# Designing a nanobody against an Acp29AB-like protein

The target was the accessory gland protein Acp29AB-like, from the suzukii subgroup: MEMEAQLRSLRNIVETQIEQKKNSDKINKEVFQKKGTRHFYIEKENKLSWYSAADKCRQLGGHLATIRNEREIDRVFSGVQPGSYWVDIYSLGGDEGPYVSSLSGKEVKYLKWGIDLTKYNSNHCVNVRVYGREMYTANCTEKLFFVCQAK

The starting nanobody, numbered sequentially rather than by an antibody scheme, was: QVQLVESGGGVVQAGGSLRLSCAASGSIDSIDFMAWYRQAPGNVRRLVAAINIEDNKANYEDSVRGRFTISRDNAENTVSLQMNSLKPEDTAIYYCNVLKIVGESVEELDSWGQGTQVTVSS

This is the structural model for those sequences.
């Protein structure tokens, strides 16, 4: 009697924890889409500063997206509505760089700059334009769309 | 509200030249650039050249600098692209558009013309 009640209580605790984890995993899958080997969320409705975009990505259970190479940029932005999208790249030393990821704290290996029509000295954060799938700098307070990655 | 009509495309041998033209009509009051884009087979549409309306300063992607010249006729809202020393890699559908500065970025019109095909044979 007492042992059976203890086993039933433990089973309920374990089943509750399993269900909570299952729901959390489901929420991530519904928000983040598989693109190649990694999962991304593309925000195409609300424009935010680089800082607020990074925070929103964390709220979704991820991080502002890193871009590893040209194949990945093509996969992530394929079929995405035109516009400019923040990514996890910013400059430590103005226009000359180095350009780093806030997630790793390390200098990024992949950069692909587009034609710069709006050169400004305060451009420390990096975005990708869907046309050309090329990178541009902009002031980090500028409000743009953005891309998150799952953890 | 703005209509864009591209023309001047064709088939040429490598090393040849073509001149593209674009006529823009409709309401284009707040335009900062006129521009040419191209879309090669299997690739995305990308900016090739842009000319600033106020000072006529031109900007080019690296692969065409020195070979292509963008110019405009300020009386008729037209933009042209003179393409010299053409290469097979320049084969694409060429589109024009207009750009406006929004914050620290640029935006194109939502609508595009039909484009004009340029084919460069080796």
């Amino acid at each position: 009697m007492e042992m059976e009640a203890q086993l039933r209580s433990l089973r309920n605790i374990v089943e509750t924890q399993i269900e909570q984890k299952k729901n959390s995993d489901k929420i991530n899958k519904e928000v983040f889409q598989k693109k190649g080997t990694r999962h991304f969320y593309i925000e195409k409705e609300n424009k935010l500063s680089w800082y607020s975009a990074a925070d929103k990505c964390r709220q979704l259970g991820g991080h502002l997206a890193t871009i590893r190479n040209e194949r990945e940029i093509d996969r992530v932005f394929s079929g995405v509505q035109p516009g400019s999208y923040w990514v996890d790249i910013y400059s430590l030393g103005g226009d000359e760089g180095p350009y780093v990821s806030s997630l790793s704290g390390k200098e990024v290996k992949y950069l692909k700059w587009g034609i710069d029509l709006t050169k400004y000295n305060s451009n420390h954060c990096v975005n990708v334009r869907v046309y050309g799938r090329e990178m541009y700098t902009a002031n980090c307070t500028e409000k743009l769309f953005f891309v998150c990655q799952a953890k | 509200q703005v209509q864009l009509v591209e023309s001047g495309g064709g088939v040429v041998q490598a090393g040849g030249s073509l001149r593209l033209s674009c006529a823009a009509s409709g309401s284009i009051d707040s335009i900062d650039f006129m521009a040419w884009y191209r879309q090669a087979p299997g690739n995305v549409r990308r900016l090739v050249a842009a000319i600033n309306i106020e000072d006529n300063k031109a900007n080019y992607e690296d692969s065409v600098r020195g070979r292509f010249t963008i110019s405009r006729d300020n009386a008729e809202n037209t933009v042209s692209l003179q393409m010299n020393s053409l290469k097979p890699e320049d084969t694409a559908i060429y589109y024009c558009n207009v750009l406006k500065i929004v914050g620290e970025s640029v935006e194109e019109l939502d609508s595009w013309g039909q484009g004009t095909q340029v084919t460069v044979s080796s």

Every structure and outcome here was predicted by computer, and none was tested experimentally.

## CDR1 and the target's Leu117

The first design combined Ile31Leu and Phe33Tyr in CDR1 with Glu104Gln in CDR3. Predicted binding was weaker, so the starting nanobody remained the incumbent, the best design so far. What had moved? Position 31 had no lasting target contact in either form. Tyr33 still rested on the target's Leu117 and added a hydrogen bond to its backbone. Gln104 gained contact with target Ala138 but lost a backbone hydrogen bond to Thr118, and the binder's Ser105 lost its bond to target Ser84. No single substitution could be blamed.

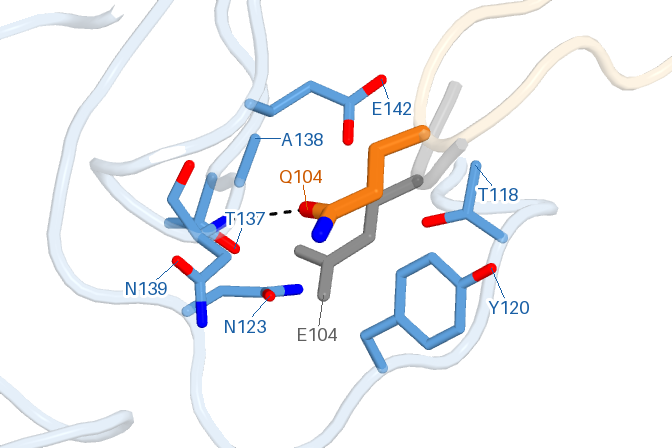
Glu104Gln near target Thr118, Tyr120, Asn139 and Glu142, with the old side chain gray, the new one orange and target residues blue. The close-ups each come from a single predicted structure, whose polar contacts are dashed; some don't hold up in repeat predictions, and the text doesn't count them.

Next came Phe33Asp, Gly103Lys and Glu107Trp. Predicted binding was far weaker. The nanobody could not be placed reliably, so only the old contacts offered clues. Aspartate put a charge where a ring had covered the target's hydrophobic Leu117, and tryptophan removed the acid that had paired with target Lys47. Either could have been costly.

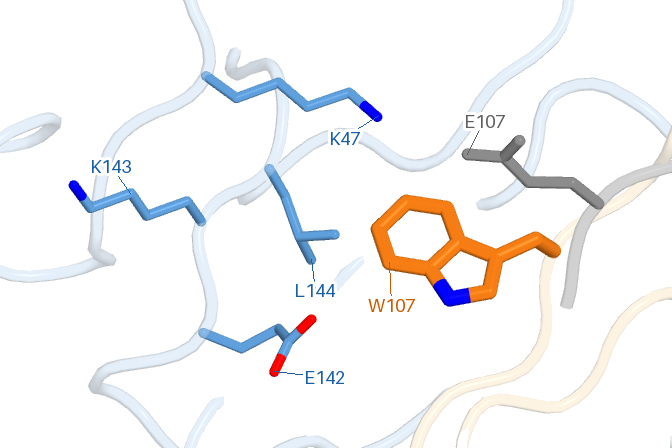
Glu107Trp, overlaid on the incumbent's pose, near target Lys47, Glu142 and Leu144.

What about Phe33Leu alone? It was predicted to be deleterious. Leucine only grazed the target's Leu117, and the binder's Ala50 and Asn59 lost their contacts with that residue too. Being hydrophobic was apparently not enough: the larger ring probably helped seat Leu117 among several binder side chains.

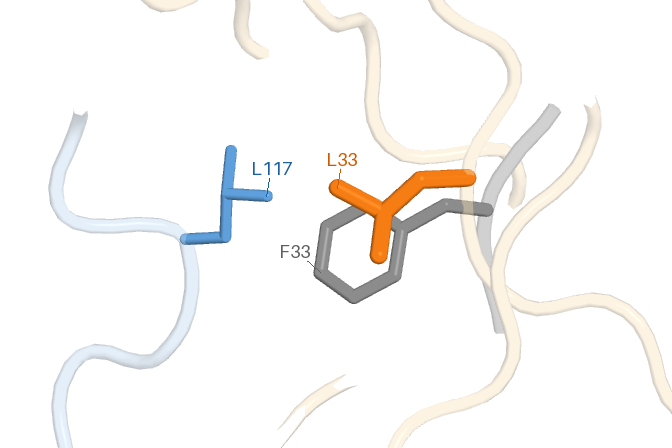
Phe33Leu beside target Leu117.

## CDR3 and its neighbors

The fourth design carried Glu104Gln, Ser105Thr and Asp110Pro. Predicted binding was stronger, and all three passed into the new incumbent. Gln104 kept its hydrogen bonds to target Asn139 and Glu142 and added packing against Ala138 and Glu142, although the bond to Thr118 was absent. Thr105 leaned on target Ser84, where serine had made a hydrogen bond. Position 110 made no persistent contact before or after.

Removing an acid beside the target's Glu142 may have eased repulsion, and proline may have stiffened the loop. But remember that Glu104Gln also appeared in the first design, so the credit here belonged to the combination.

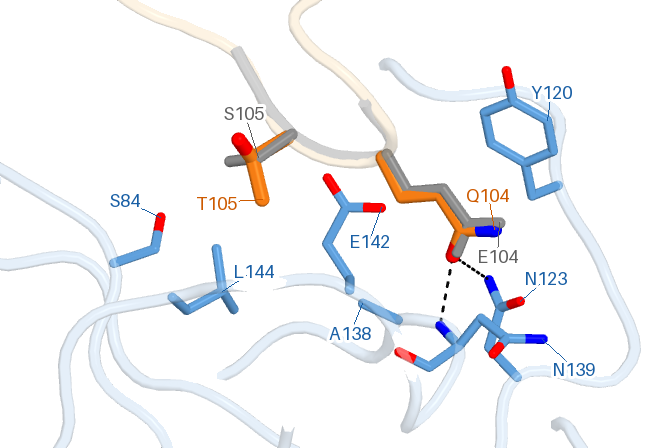
Glu104Gln and Ser105Thr among target Ser84, Tyr120, Asn139 and Glu142.

On that background, Phe33Pro, Thr105Val and Val106Ile made predicted binding much weaker. Pro33 let go of the target's Leu117, as did the binder's Leu47. Position 105 traded target Ser84 for Leu144. Ile106 lay against target Leu117 and Arg129, but without valine's backbone hydrogen bond to Arg129. Given Phe33Leu, the missing ring was a reasonable suspect, though not the only one.

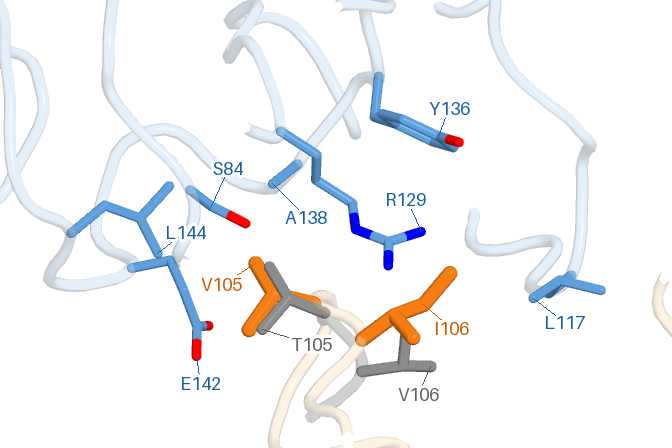
Thr105Val and Val106Ile with target Ser84, Leu117, Arg129 and Leu144.

Leu99Tyr, Val106Ile and Glu108Gly were together predicted to be strongly deleterious, and no trustworthy complex emerged. In the incumbent, Leu99 had only brushed target Leu117, whereas Glu108 had formed a salt bridge with target Arg129 and rested against Tyr131. Glycine could supply neither that charge nor that surface, which may explain part of the loss.

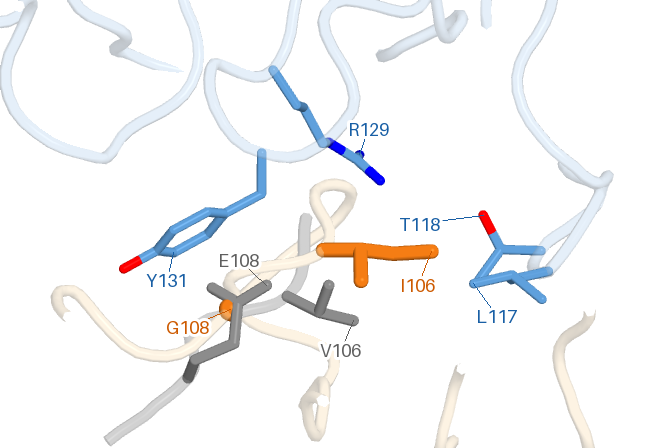
Val106Ile and Glu108Gly near target Leu117, Arg129 and Tyr131.

Then came Ala50Leu, Val102Arg and Glu108Met, and again predicted binding was far weaker. The binding geometry was uncertain. Methionine could not preserve the salt bridge to target Arg129, and leucine may have crowded target Leu117, where a small alanine had fitted. Val102 had made only glancing contact with target Glu142.

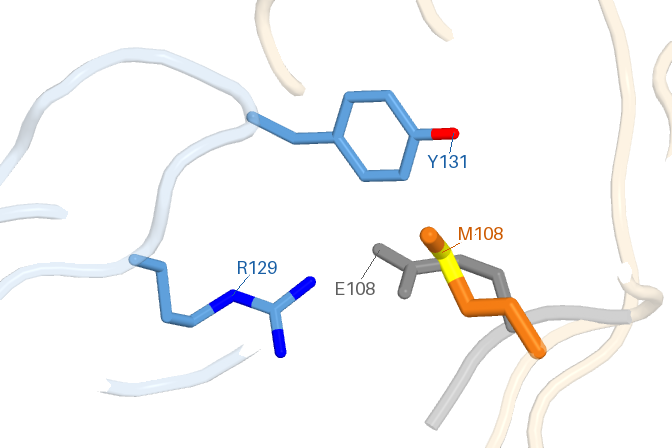
Glu108Met, superimposed on the incumbent's pose, beside target Arg129 and Tyr131.

A single substitution followed, Gly103Leu, and it was predicted to be highly deleterious. Glycine had scarcely met the target's Tyr120 and Glu142, and leucine scarcely met Glu142. The clue lay next door, where the binder's Gln104 lost its packing on target Tyr120 and its backbone hydrogen bond to Glu142. Glycine allows backbone shapes that other residues resist, and here it probably let the loop present its neighbor to the target.

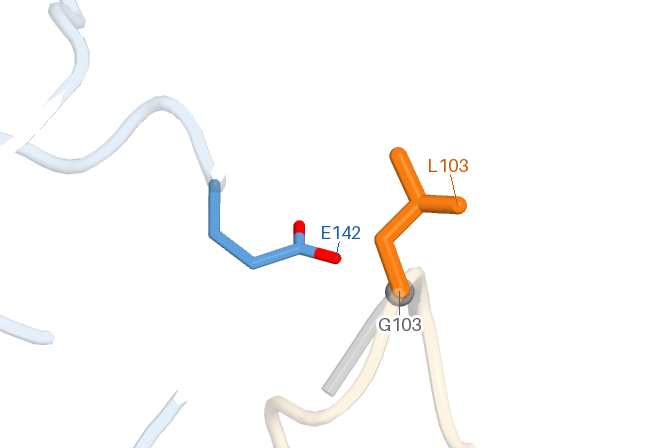
Gly103Leu next to target Glu142.

With Phe33Met, Gly103Ala and Val106Lys, predicted binding fell sharply. There was no dependable structure to inspect. Still, this design removed both the ring over target Leu117 and the flexible glycine, and it put a positive charge at a position whose backbone had bonded to the target's positive Arg129. Any of these might have contributed.

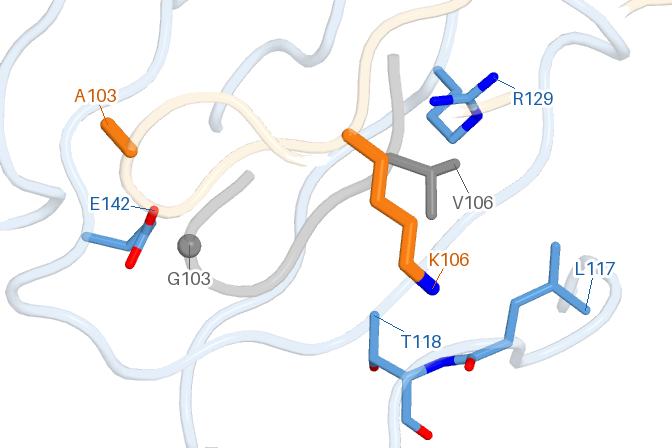
Val106Lys and Gly103Ala, laid onto the incumbent's pose, near target Leu117, Arg129 and Glu142.

The tenth design brought Phe33Trp, Asp55Glu and Gly103Arg, and its predicted binding was weaker. Trp33 stayed on target Leu117, Arg103 made a salt bridge with target Glu142, and position 55 still had no stable partner. The binder's Asn59 gained a hydrogen bond to the backbone of target Asp116, but it and Ala50 came off Leu117. The binder's Gln104 also lost its bond to target Asn139. The new interactions apparently did not repay the disturbance around them.

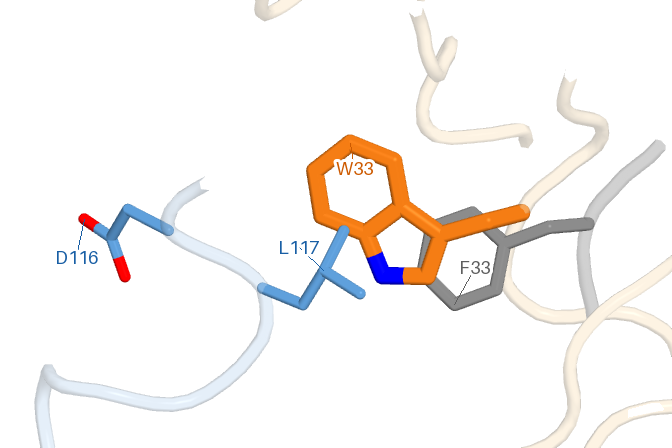
Phe33Trp beside target Asp116 and Leu117.

Val102Asn, Val106Pro and Glu108Tyr gave much weaker predicted binding, with no clear placement on the target. Position 102 had contributed little direct contact. Proline restricts the backbone and lacks an amide hydrogen, while tyrosine lacks glutamate's charge, so the links from both Val106 and Glu108 to target Arg129 may have suffered.

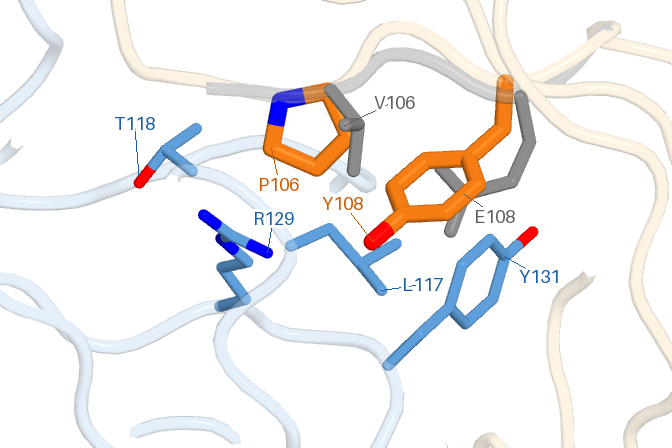
Glu108Tyr and Val106Pro with target Leu117, Arg129 and Tyr131.

## CDR2 and the middle of CDR3

Asn59Gly, Gly103Ile and Thr105Pro came next and were predicted to be severely deleterious. The modelled arrangement was too uncertain to read. The design gave up the side chain that Asn59 had laid on target Leu117, and replaced the threonine at target Ser84. It also flanked the binder's Gln104 with restrictive residues, plausibly distorting the loop.

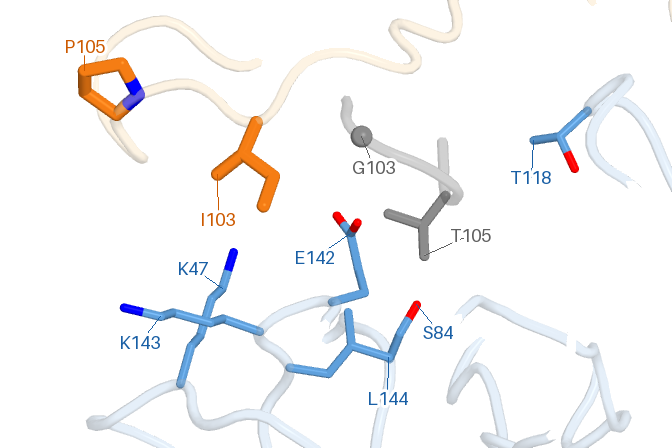
Thr105Pro and Gly103Ile, overlaid on the incumbent's pose, near target Ser84, Glu142 and Leu144.

Predicted binding was also far weaker with Ala50Lys, Asp55Phe and Glu108Lys. Without a reliable complex, the reasons remained guesses. One lysine replaced the small alanine against the target's hydrophobic Leu117, and the other reversed the charge facing target Arg129. Asp55 had no consistent contact to lose.

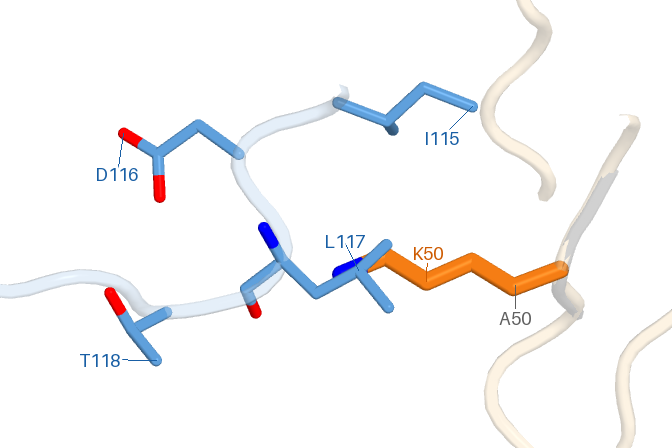
Ala50Lys, superimposed on the incumbent's pose, beside target Ile115, Asp116, Leu117 and Thr118.

And Gln104Ile by itself? Predicted binding became much weaker. Isoleucine touched target Glu142 and Leu144 and made a backbone hydrogen bond to Thr118. Gone, however, were glutamine's contacts with target Tyr120, Ala138 and Asn139 and the backbone bond to Glu142. The binder's Arg46 gained contacts, including a salt bridge to target Glu70, but these did not compensate. Position 104 seemed to need a longer side chain with a hydrogen-bonding tip.

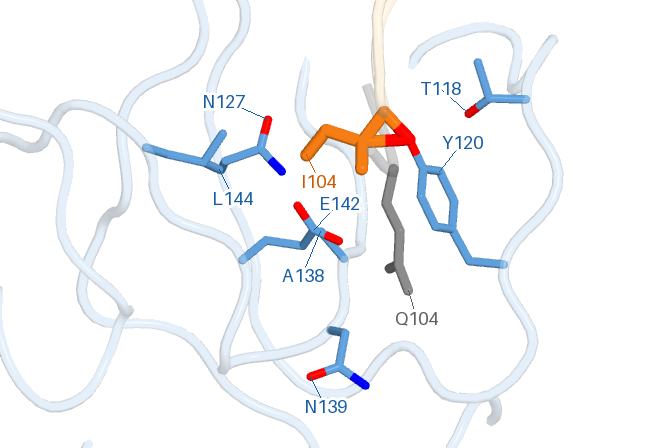
Gln104Ile among target Thr118, Tyr120, Asn139, Glu142 and Leu144.

Glu54Lys, alone in CDR2, was predicted to be beneficial, and this design became the incumbent. Neither the glutamate nor the lysine held a lasting contact with the target, so the contacts did not explain the gain. Longer-range electrostatics or a shift in loop shape were possibilities, nothing more.

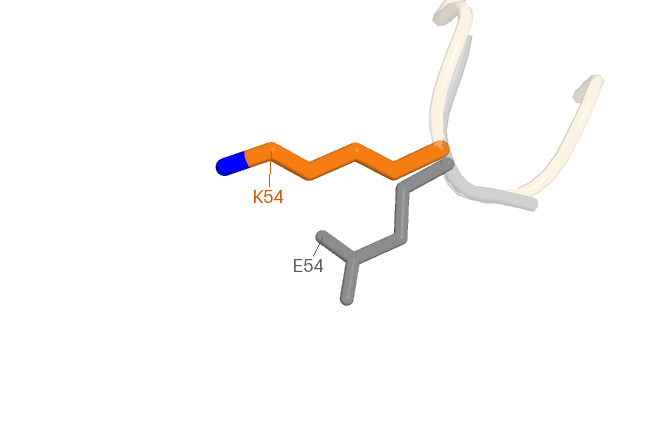
Glu54Lys, with no target residue close enough to be drawn.

Adding Lys57Gln, Gly103Ile and Thr105Glu made predicted binding far weaker and left the nanobody's placement in doubt. Gln57 removed a positive charge near target Lys119, which might have helped. But the glycine was gone again, and an acid replaced the threonine that had nestled against target Ser84 and Leu144, not far from the negative Glu142.

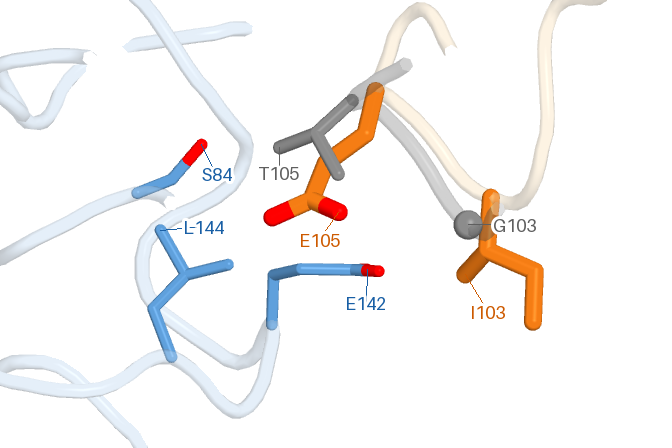
Thr105Glu and Gly103Ile near target Ser84, Glu142 and Leu144.

## The whole interface

The best design overall carried Glu54Lys, Glu104Gln, Ser105Thr and Asp110Pro. Its predicted binding was far stronger than the starting nanobody's, and its interface was modelled with confidence.

Its sequence was: QVQLVESGGGVVQAGGSLRLSCAASGSIDSIDFMAWYRQAPGNVRRLVAAINIKDNKANYEDSVRGRFTISRDNAENTVSLQMNSLKPEDTAIYYCNVLKIVGQTVEELPSWGQGTQVTVSS

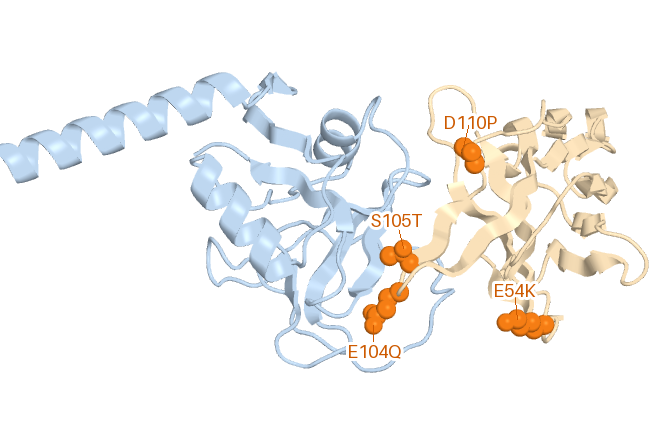
The final complex, with the target pale blue, the binder pale orange and the side chains changed from the start as orange spheres.

So what did this target want? Around its Leu117, the predictions favored a binder with phenylalanine at 33, supported by Leu47, a small Ala50, Asn59 and Val106. In CDR3 they favored glycine at 103, a long polar glutamine at 104 reaching target Asn139, and a compact threonine at 105. The binder's Glu107 and Glu108 paired with target Lys47 and Arg129, although neither acid was tested alone. Lysine at 54 was favored without a steady contact, and proline at 110 only as part of a group.

The framework took part too, though these positions were never varied: Val44, Arg45 and Arg46 met the target from Gly132 to Glu134, Glu61 met target Ile115, and Trp112 met target Tyr131.

As for what to avoid, the clearest predicted penalties came from leucine at 33 or 103 and isoleucine at 104. The combined substitutions argued, less directly, against enlarging Ala50, giving up either CDR3 salt bridge, or putting any side chain in place of Gly103.